The target is glutamyl-tRNA amidotransferase from Nitrospirota.

Target sequence: MDILKKINEDLVTSMKSKEEGSGLRTSTLRMIKSAIKNAEIAKRGKGEITEEDITGVLSTMVKQRKESVEQYLKANRNDLAEKENKEIEIIQKYLPEQLSAEEVDEIIRATIQEAGITGAKDMGRLMKELMPKVKGKADGKLVSQRVKEILTPNS

Starting minibinder sequence: HLTPAQRERVEYKEDNTLEALRVAMAELYKAIEKGSSGKIMKKKRKLKKIIKILEKIIAILEAMLAQ

The predicted pose of the binder on its target:
Amino acid sequence: MDILKKINEDLVTSMKSKEEGSGLRTSTLRMIKSAIKNAEIAKRGKGEITEEDITGVLSTMVKQRKESVEQYLKANRNDLAEKENKEIEIIQKYLPEQLSAEEVDEIIRATIQEAGITGAKDMGRLMKELMPKVKGKADGKLVSQRVKEILTPNS
Amino acid sequence: HLTPAQRERVEYKEDNTLEALRVAMAELYKAIEKGSSGKIMKKKRKLKKIIKILEKIIAILEAMLAQ
């Protein structure tokens, strides 16, 4: 699996590096490997870990860190927020290229038209149809917020 | 003295512990933000003390793991 191979290679490279920031990269890559192992254990050996599983693990790690950034900024702990943001950059290297806000909007509107969605009561169905198209490529919270804004423009 | 397999198991436990402590610290910051009553002010002071302890523990663990 190419993602796992790349992560392992990058970890070895980072451990040998004396560049500034290599300690943070090493610890972040170790945490990625450990989180993937958690997912592998959760399957209880009932199948090989897939790239979809790994993408889900990485996306969850990014989501958690973005939430932490919000809390740290509110507490005027920019030092902690900066560290979390640097880890996000490292993790995102192994995720698909992220969609721009404009690209997310285009996908949302196309999906609304395709599914015949007419209002906020259909938000759950819309999110179900959107998830395969945006998984790993966009922040689920951002997508959810944009969907709400598009379906209920005066709310 | 640890075999490669034993070292990997120790590192796995260390990584999970550190991640859990960092998540807990962020949740404590979130809990402090949401408080609005006088009883919550006393809890906020206790939570801030706990955050200081967690931050020190996290720093120690991160230094150990960076070796």

All structures, and all judgments of whether a mutation strengthens, weakens or preserves binding, are computed rather than measured.

Problem: True or false: leucine in place of the binder's Glu14 strengthens binding to the target.

Solution: False; predicted binding gets far weaker. Glu14, on the binder's first helix, forms a salt bridge with target Arg30, which uncharged leucine cannot do. The variant has no reliable modelled pose, so the cause is uncertain. The starting design stays.

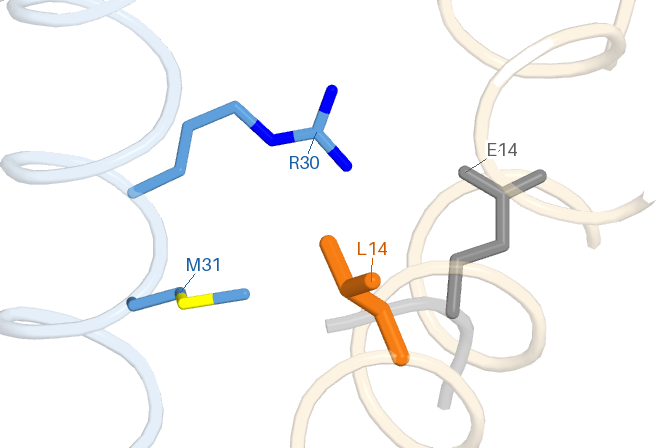
Leucine (orange) in place of binder Glu14 (gray), laid onto the earlier pose, with target Arg30 and Met31 in blue. In every panel, a dashed line is a polar contact in that particular model; some don't hold up in repeat predictions, and the text doesn't count them.

Problem: True or false: aspartate in place of Glu19 would cost the binder some of its binding.

Solution: False; predicted binding is retained. Glu19 forms a salt bridge with target Arg65, whereas the shorter aspartate only grazes target Met31. Binder Ala26 also loses its packing against target Ser68 and Tyr72. These contacts seem dispensable here, but with no gain, Glu19 stays.

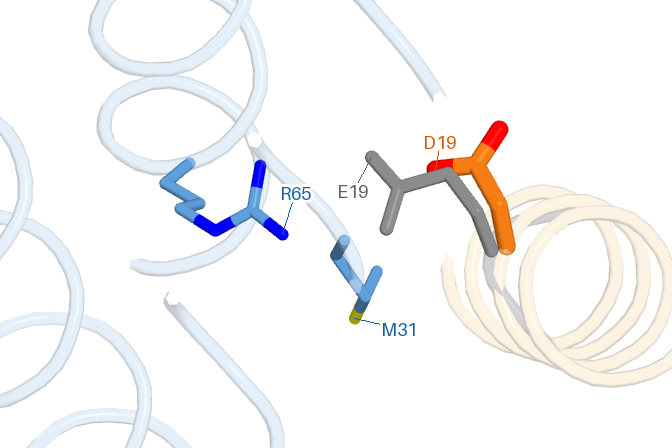
Aspartate in place of binder Glu19, with target Met31 and Arg65.

Problem: Is this binder improved by threonine in place of its Glu19?

Solution: It appears not; predicted binding worsens greatly, and the variant cannot be placed with confidence. Losing the bridge to target Arg65 is not explanation enough, since aspartate loses it too. Perhaps the negative charge matters, or threonine's branching near the backbone suits the helix poorly.

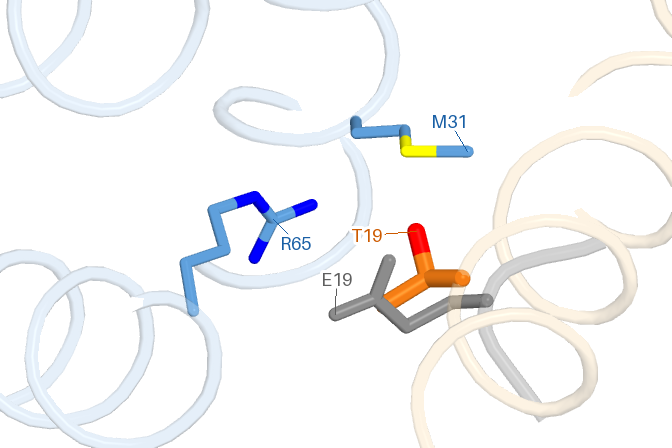
Threonine in place of binder Glu19, laid onto the earlier pose, with target Met31 and Arg65.

Problem: Does asparagine in place of the binder's Glu33 confer improved recognition of the target?

Solution: Yes, predicted recognition improves. Glu33, late in the first helix, rests against target Lys74 and forms a salt bridge with it. Asparagine keeps the packing and trades the bridge for hydrogen bonds to target Gln71, both backbone and side chain. Its short, neutral amide probably fits these partners better. Asn33 is carried forward.

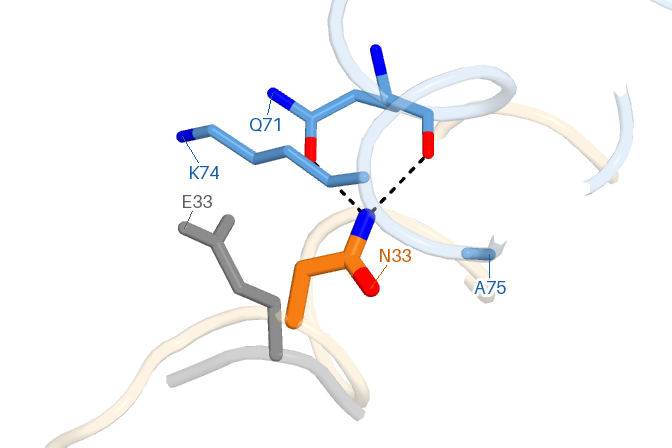
Asparagine in place of binder Glu33, with target Gln71, Lys74 and Ala75.

Problem: Put plainly, does tryptophan in place of the binder's Arg22 help or harm binding?

Solution: It harms predicted binding severely. Arg22 forms salt bridges with target Glu84 and Glu87, despite the positive target Arg65 and Lys83 nearby. With tryptophan, no dependable pose emerges. A bulky, neutral ring is presumably a poor substitute for a flexible chain that pairs with those acids.

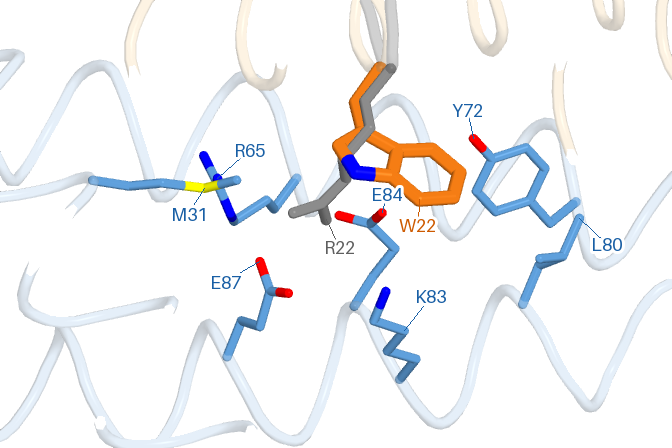
Tryptophan in place of binder Arg22, laid onto the earlier pose, with target residues including Arg65, Lys83, Glu84 and Glu87.

Problem: True or false: with Asn33 now in the binder, leucine in place of its Glu14 strengthens binding.

Solution: True, predicted binding improves. Leucine gives up the bridge to target Arg30 and makes no lasting contact itself, but binder Glu11 takes over that bridge. Binder Arg22 gains packing against target Arg65 and a hydrogen bond to target Ser68, while losing target Glu87. Binder Leu18 and Val23 stop packing against target Met31 and Gln64, respectively.

Only Asn33 separates this variant from the earlier one with leucine, so its hydrogen bonds may steady the helix enough to allow the rearrangement. Leu14 joins the best design so far.

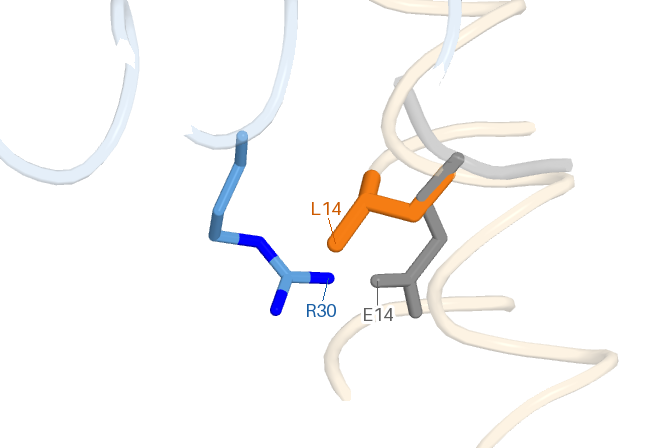
Leucine in place of binder Glu14, with target Arg30.

Problem: True or false: lysine in place of Glu27 would cost the binder some of its binding.

Solution: False; binding is expected to hold. Neither side chain touches the target consistently, which probably explains why reversing the charge matters so little. Glu27 stays.

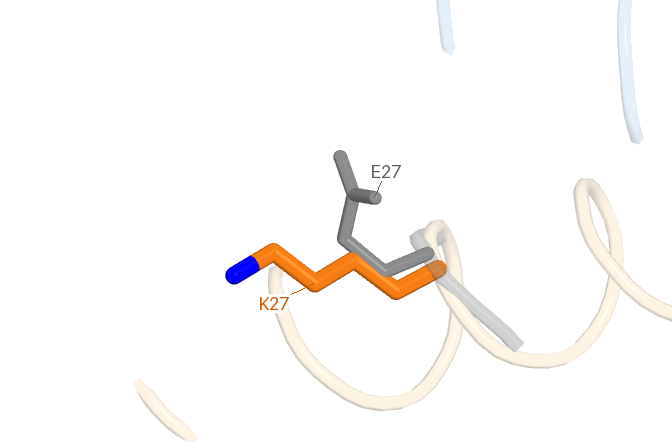
Lysine in place of binder Glu27, with no target residue close enough to draw.

Problem: Is this binder improved by phenylalanine in place of its Asn33?

Solution: It appears not; modelled binding worsens sharply. The ring lies against target Lys74 and Ala75 but cannot make asparagine's hydrogen bonds to target Gln71. Binder Glu11 also loses its bridge to target Arg30. This position seems to reward polar bonding over nonpolar bulk.

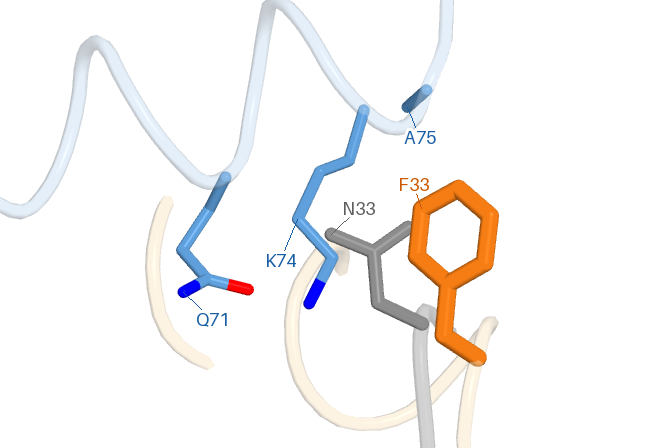
Phenylalanine in place of binder Asn33, with target Gln71, Lys74 and Ala75.

Problem: Does valine in place of the binder's Tyr29 confer improved recognition of the target?

Solution: No, predicted recognition is far worse. Tyr29 nestles among target Tyr72, Ala75, Arg77 and Leu80, and hydrogen-bonds to that arginine, which lies in a loop. Valine reaches only target Gln71 and Tyr72, and binder Asn33 loses its packing against target Lys74. In this design, at least, the smaller side chain seems to leave too much of the patch uncovered.

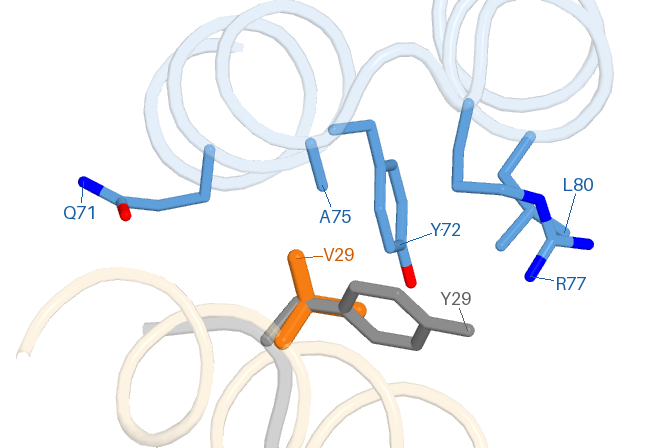
Valine in place of binder Tyr29, with target Gln71, Tyr72, Ala75, Arg77 and Leu80.

Problem: Put plainly, does phenylalanine in place of the binder's Tyr29 help or harm binding?

Solution: Neither, really, according to the prediction. Phenylalanine covers the same target residues and lacks only the hydrogen bond to target Arg77. This suggests that the ring contributes more than the hydroxyl. Tyr29 stays.

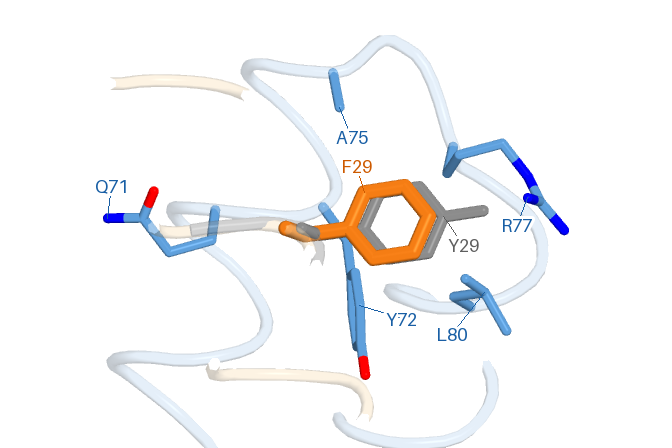
Phenylalanine in place of binder Tyr29, with target Gln71, Tyr72, Ala75, Arg77 and Leu80.

Problem: True or false: glutamate in place of the binder's Tyr12 strengthens binding to the target.

Solution: False; computed binding gets much weaker. Tyr12 lies across target Ser34, Lys37 and Asn38 and hydrogen-bonds to the last of these. Glutamate instead forms a salt bridge with target Lys37, the binder shifts, and its Asp15 loses a hydrogen bond to target Ser34. A charge pair apparently cannot replace the ring's broad contact.

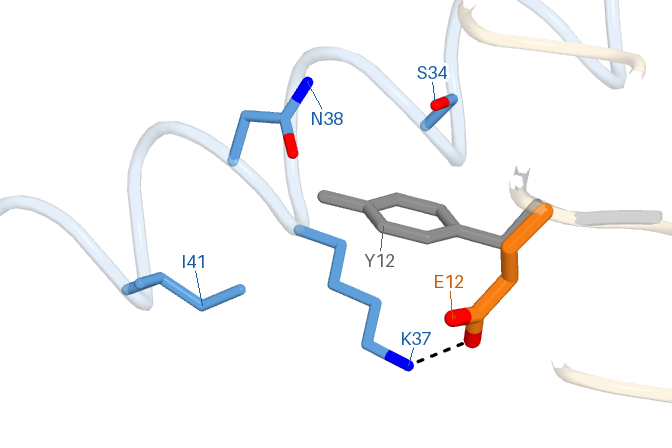
Glutamate in place of binder Tyr12, with target Ser34, Lys37, Asn38 and Ile41.

Problem: True or false: glycine in place of Asp15 would cost the binder some of its binding.

Solution: False; it is predicted to gain binding. Asp15 has packing and a salt bridge with target Arg30, plus a hydrogen bond to target Ser34. Glycine merely brushes those residues and target Met31. Around it, however, binder Tyr12 gains a backbone hydrogen bond with target Ser34, and binder Leu14 and Leu18 settle against target Arg30 and Ser27, respectively, although binder Glu11 stops packing against that arginine.

Glycine usually destabilizes a helix, but here removing the side chain may let its neighbors approach more closely. Gly15 is carried forward with Leu14 and Asn33.

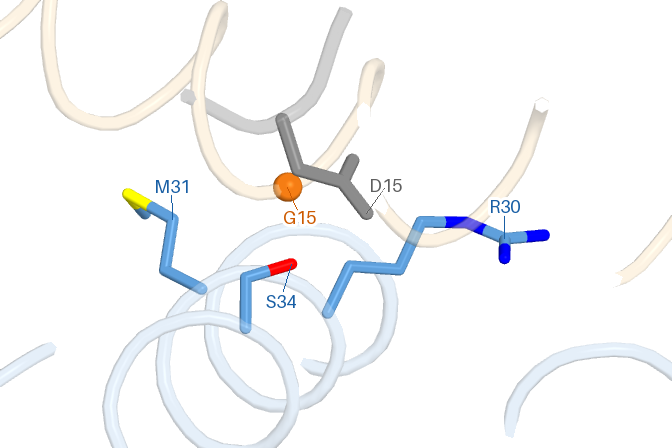
Glycine in place of binder Asp15, with target Arg30, Met31 and Ser34.

Problem: Is this binder improved by tyrosine in place of its Glu11?

Solution: It appears not; predicted binding hardly changes. Tyrosine replaces the salt bridge to target Arg30 with packing, while binder Leu14 and Leu18 lose their hold on that arginine. Binder Met25 switches from target Leu80 to target Tyr72. Gains and losses may cancel, and Glu11 stays.

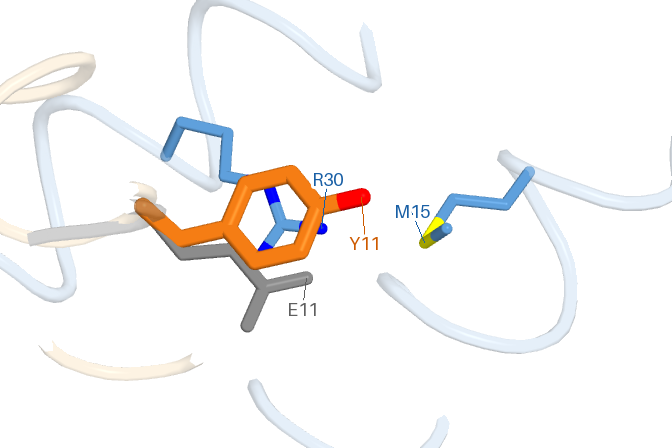
Tyrosine in place of binder Glu11, with target Met15 and Arg30.

Problem: Does alanine in place of the binder's Arg22 confer improved recognition of the target?

Solution: No, predicted recognition worsens greatly, and no convincing pose is found. In the best design so far, Arg22 leans on target Arg65 and Glu84, forms a salt bridge with the latter and hydrogen-bonds to target Ser68. Since small alanine and large tryptophan both fare badly, the position probably needs arginine's combination of reach, charge and hydrogen bonding.

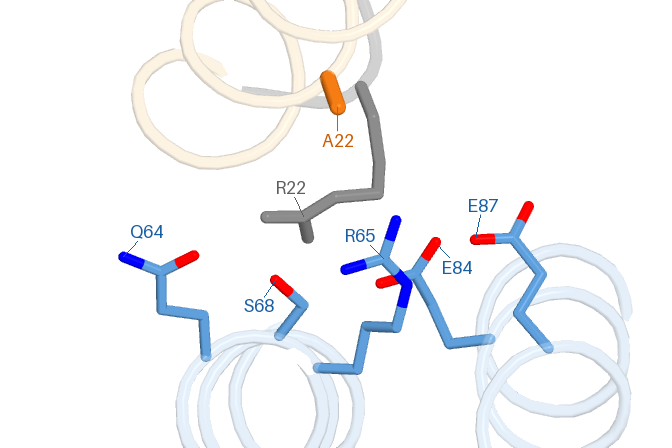
Alanine in place of binder Arg22, laid onto the earlier pose, with target Gln64, Arg65, Ser68, Glu84 and Glu87.

Problem: Put plainly, does isoleucine in place of the binder's Lys13 help or harm binding?

Solution: Neither, really; modelled binding is about the same. Although it follows binder Tyr12, this position makes no persistent target contact with either side chain, probably because consecutive helix residues point in different directions. Lys13 stays.

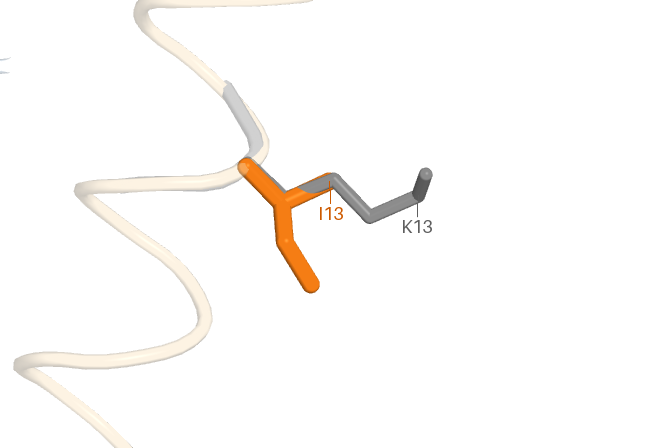
Isoleucine in place of binder Lys13, with no target residue close enough to draw.

Problem: True or false: with Gly15 now in the binder, valine in place of its Tyr29 strengthens binding.

Solution: False; predicted binding is essentially unchanged. Valine keeps contact with target Tyr72 but gives up target Ala75, Arg77 and Leu80. The same mutation is very costly when the binder has Asp15, so the contacts gained around Gly15 may reduce its dependence on the ring. Tyr29 stays.

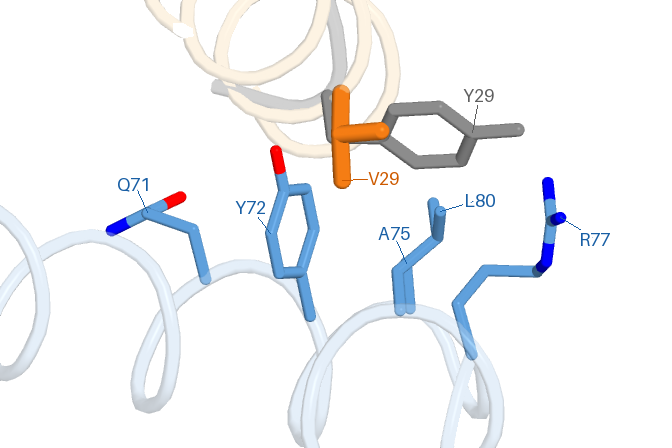
Valine in place of binder Tyr29, with target Gln71, Tyr72, Ala75, Arg77 and Leu80.

Problem: True or false: methionine in place of Leu18 would cost the binder some of its binding.

Solution: False; computed binding is retained. Leu18 sits against target Ser27, Arg30 and Met31, and methionine keeps all but the arginine. A nonpolar side chain of similar size seems to serve about equally well. Leu18 stays.

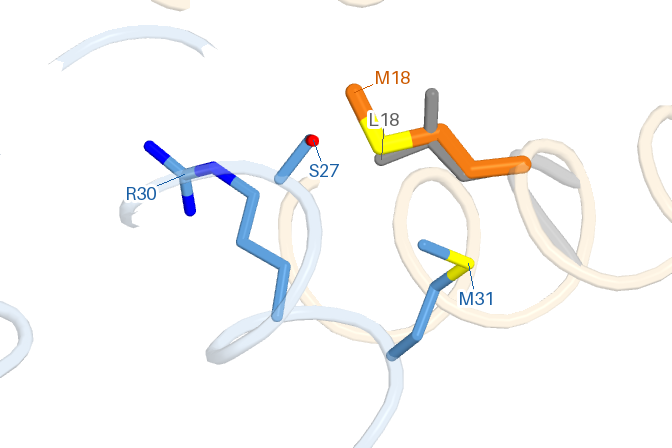
Methionine in place of binder Leu18, with target Ser27, Arg30 and Met31.

Problem: Is this binder improved by glutamate in place of its Lys30?

Solution: It appears not; the prediction barely moves. Both side chains rest against the neutral target Gln71, suggesting that this contact depends little on the sign of the charge. Lys30 stays.

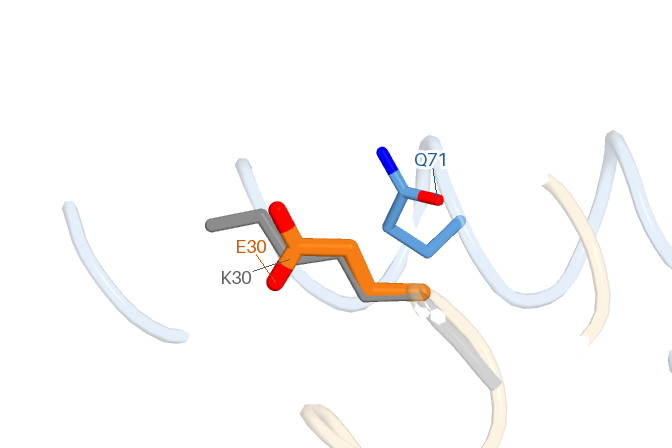
Glutamate in place of binder Lys30, with target Gln71.

Problem: Does tyrosine in place of the binder's Asn16 confer improved recognition of the target?

Solution: No; predicted recognition is largely unaffected. Asparagine's hydrogen bond to target Asn38 gives way to a backbone hydrogen bond with target Ser34, plausibly an even exchange. Asn16 stays.

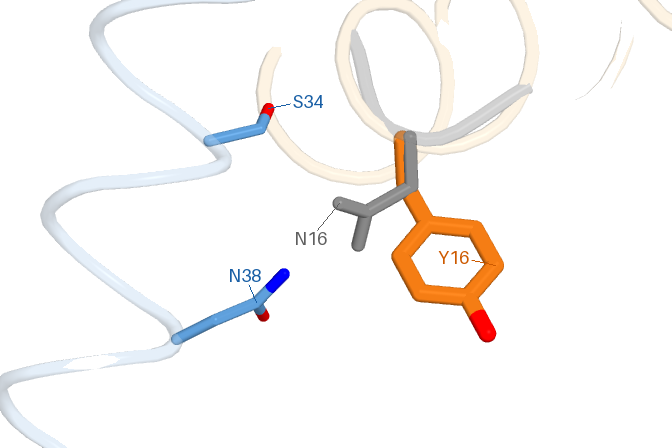
Tyrosine in place of binder Asn16, with target Ser34 and Asn38.

The best design overall has leucine in place of Glu14, glycine in place of Asp15 and asparagine in place of Glu33. It is predicted to bind far better than the starting design, and its interface is modelled with confidence.

Final sequence: HLTPAQRERVEYKLGNTLEALRVAMAELYKAINKGSSGKIMKKKRKLKKIIKILEKIIAILEAMLAQ

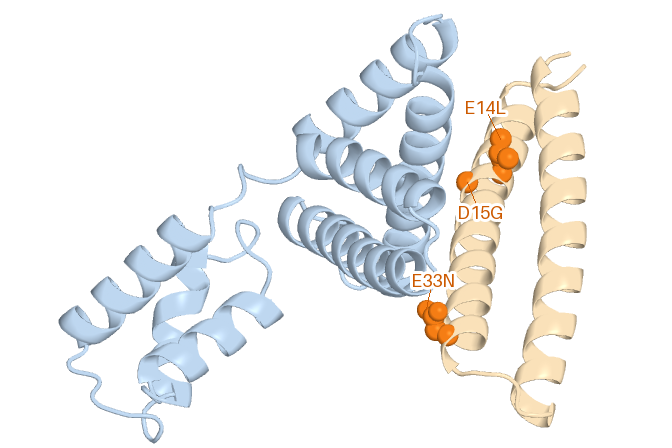
The whole final complex, with the target in pale blue, the binder in pale orange and the side chains that differ from the start as orange spheres.

The predictions favor a binder that grips this target along its first helix. Toward one end, they favor Tyr12 lying across target Ser34, Lys37 and Asn38, and glycine at position 15, which seems to make room for its neighbors. Binder Leu14 then packs against target Arg30, while leucine or methionine at position 18 covers target Ser27 and Met31. In the middle, they favor Arg22 reaching target Ser68 and Glu84, and an acidic side chain at position 19. At the far end, they favor the small amide of Asn33 bonding to target Gln71, and an aromatic ring at position 29 against target Tyr72, Ala75, Arg77 and Leu80. Binder positions 11, 13, 16, 27 and 30 tolerate the replacements tried.

The predictions argue against alanine or tryptophan at binder position 22, glutamate at 12, threonine at 19 and phenylalanine at 33. Other choices depend on the rest of the binder: Leu14 is favored only once Asn33 is present, and Val29 is tolerated only once Gly15 is.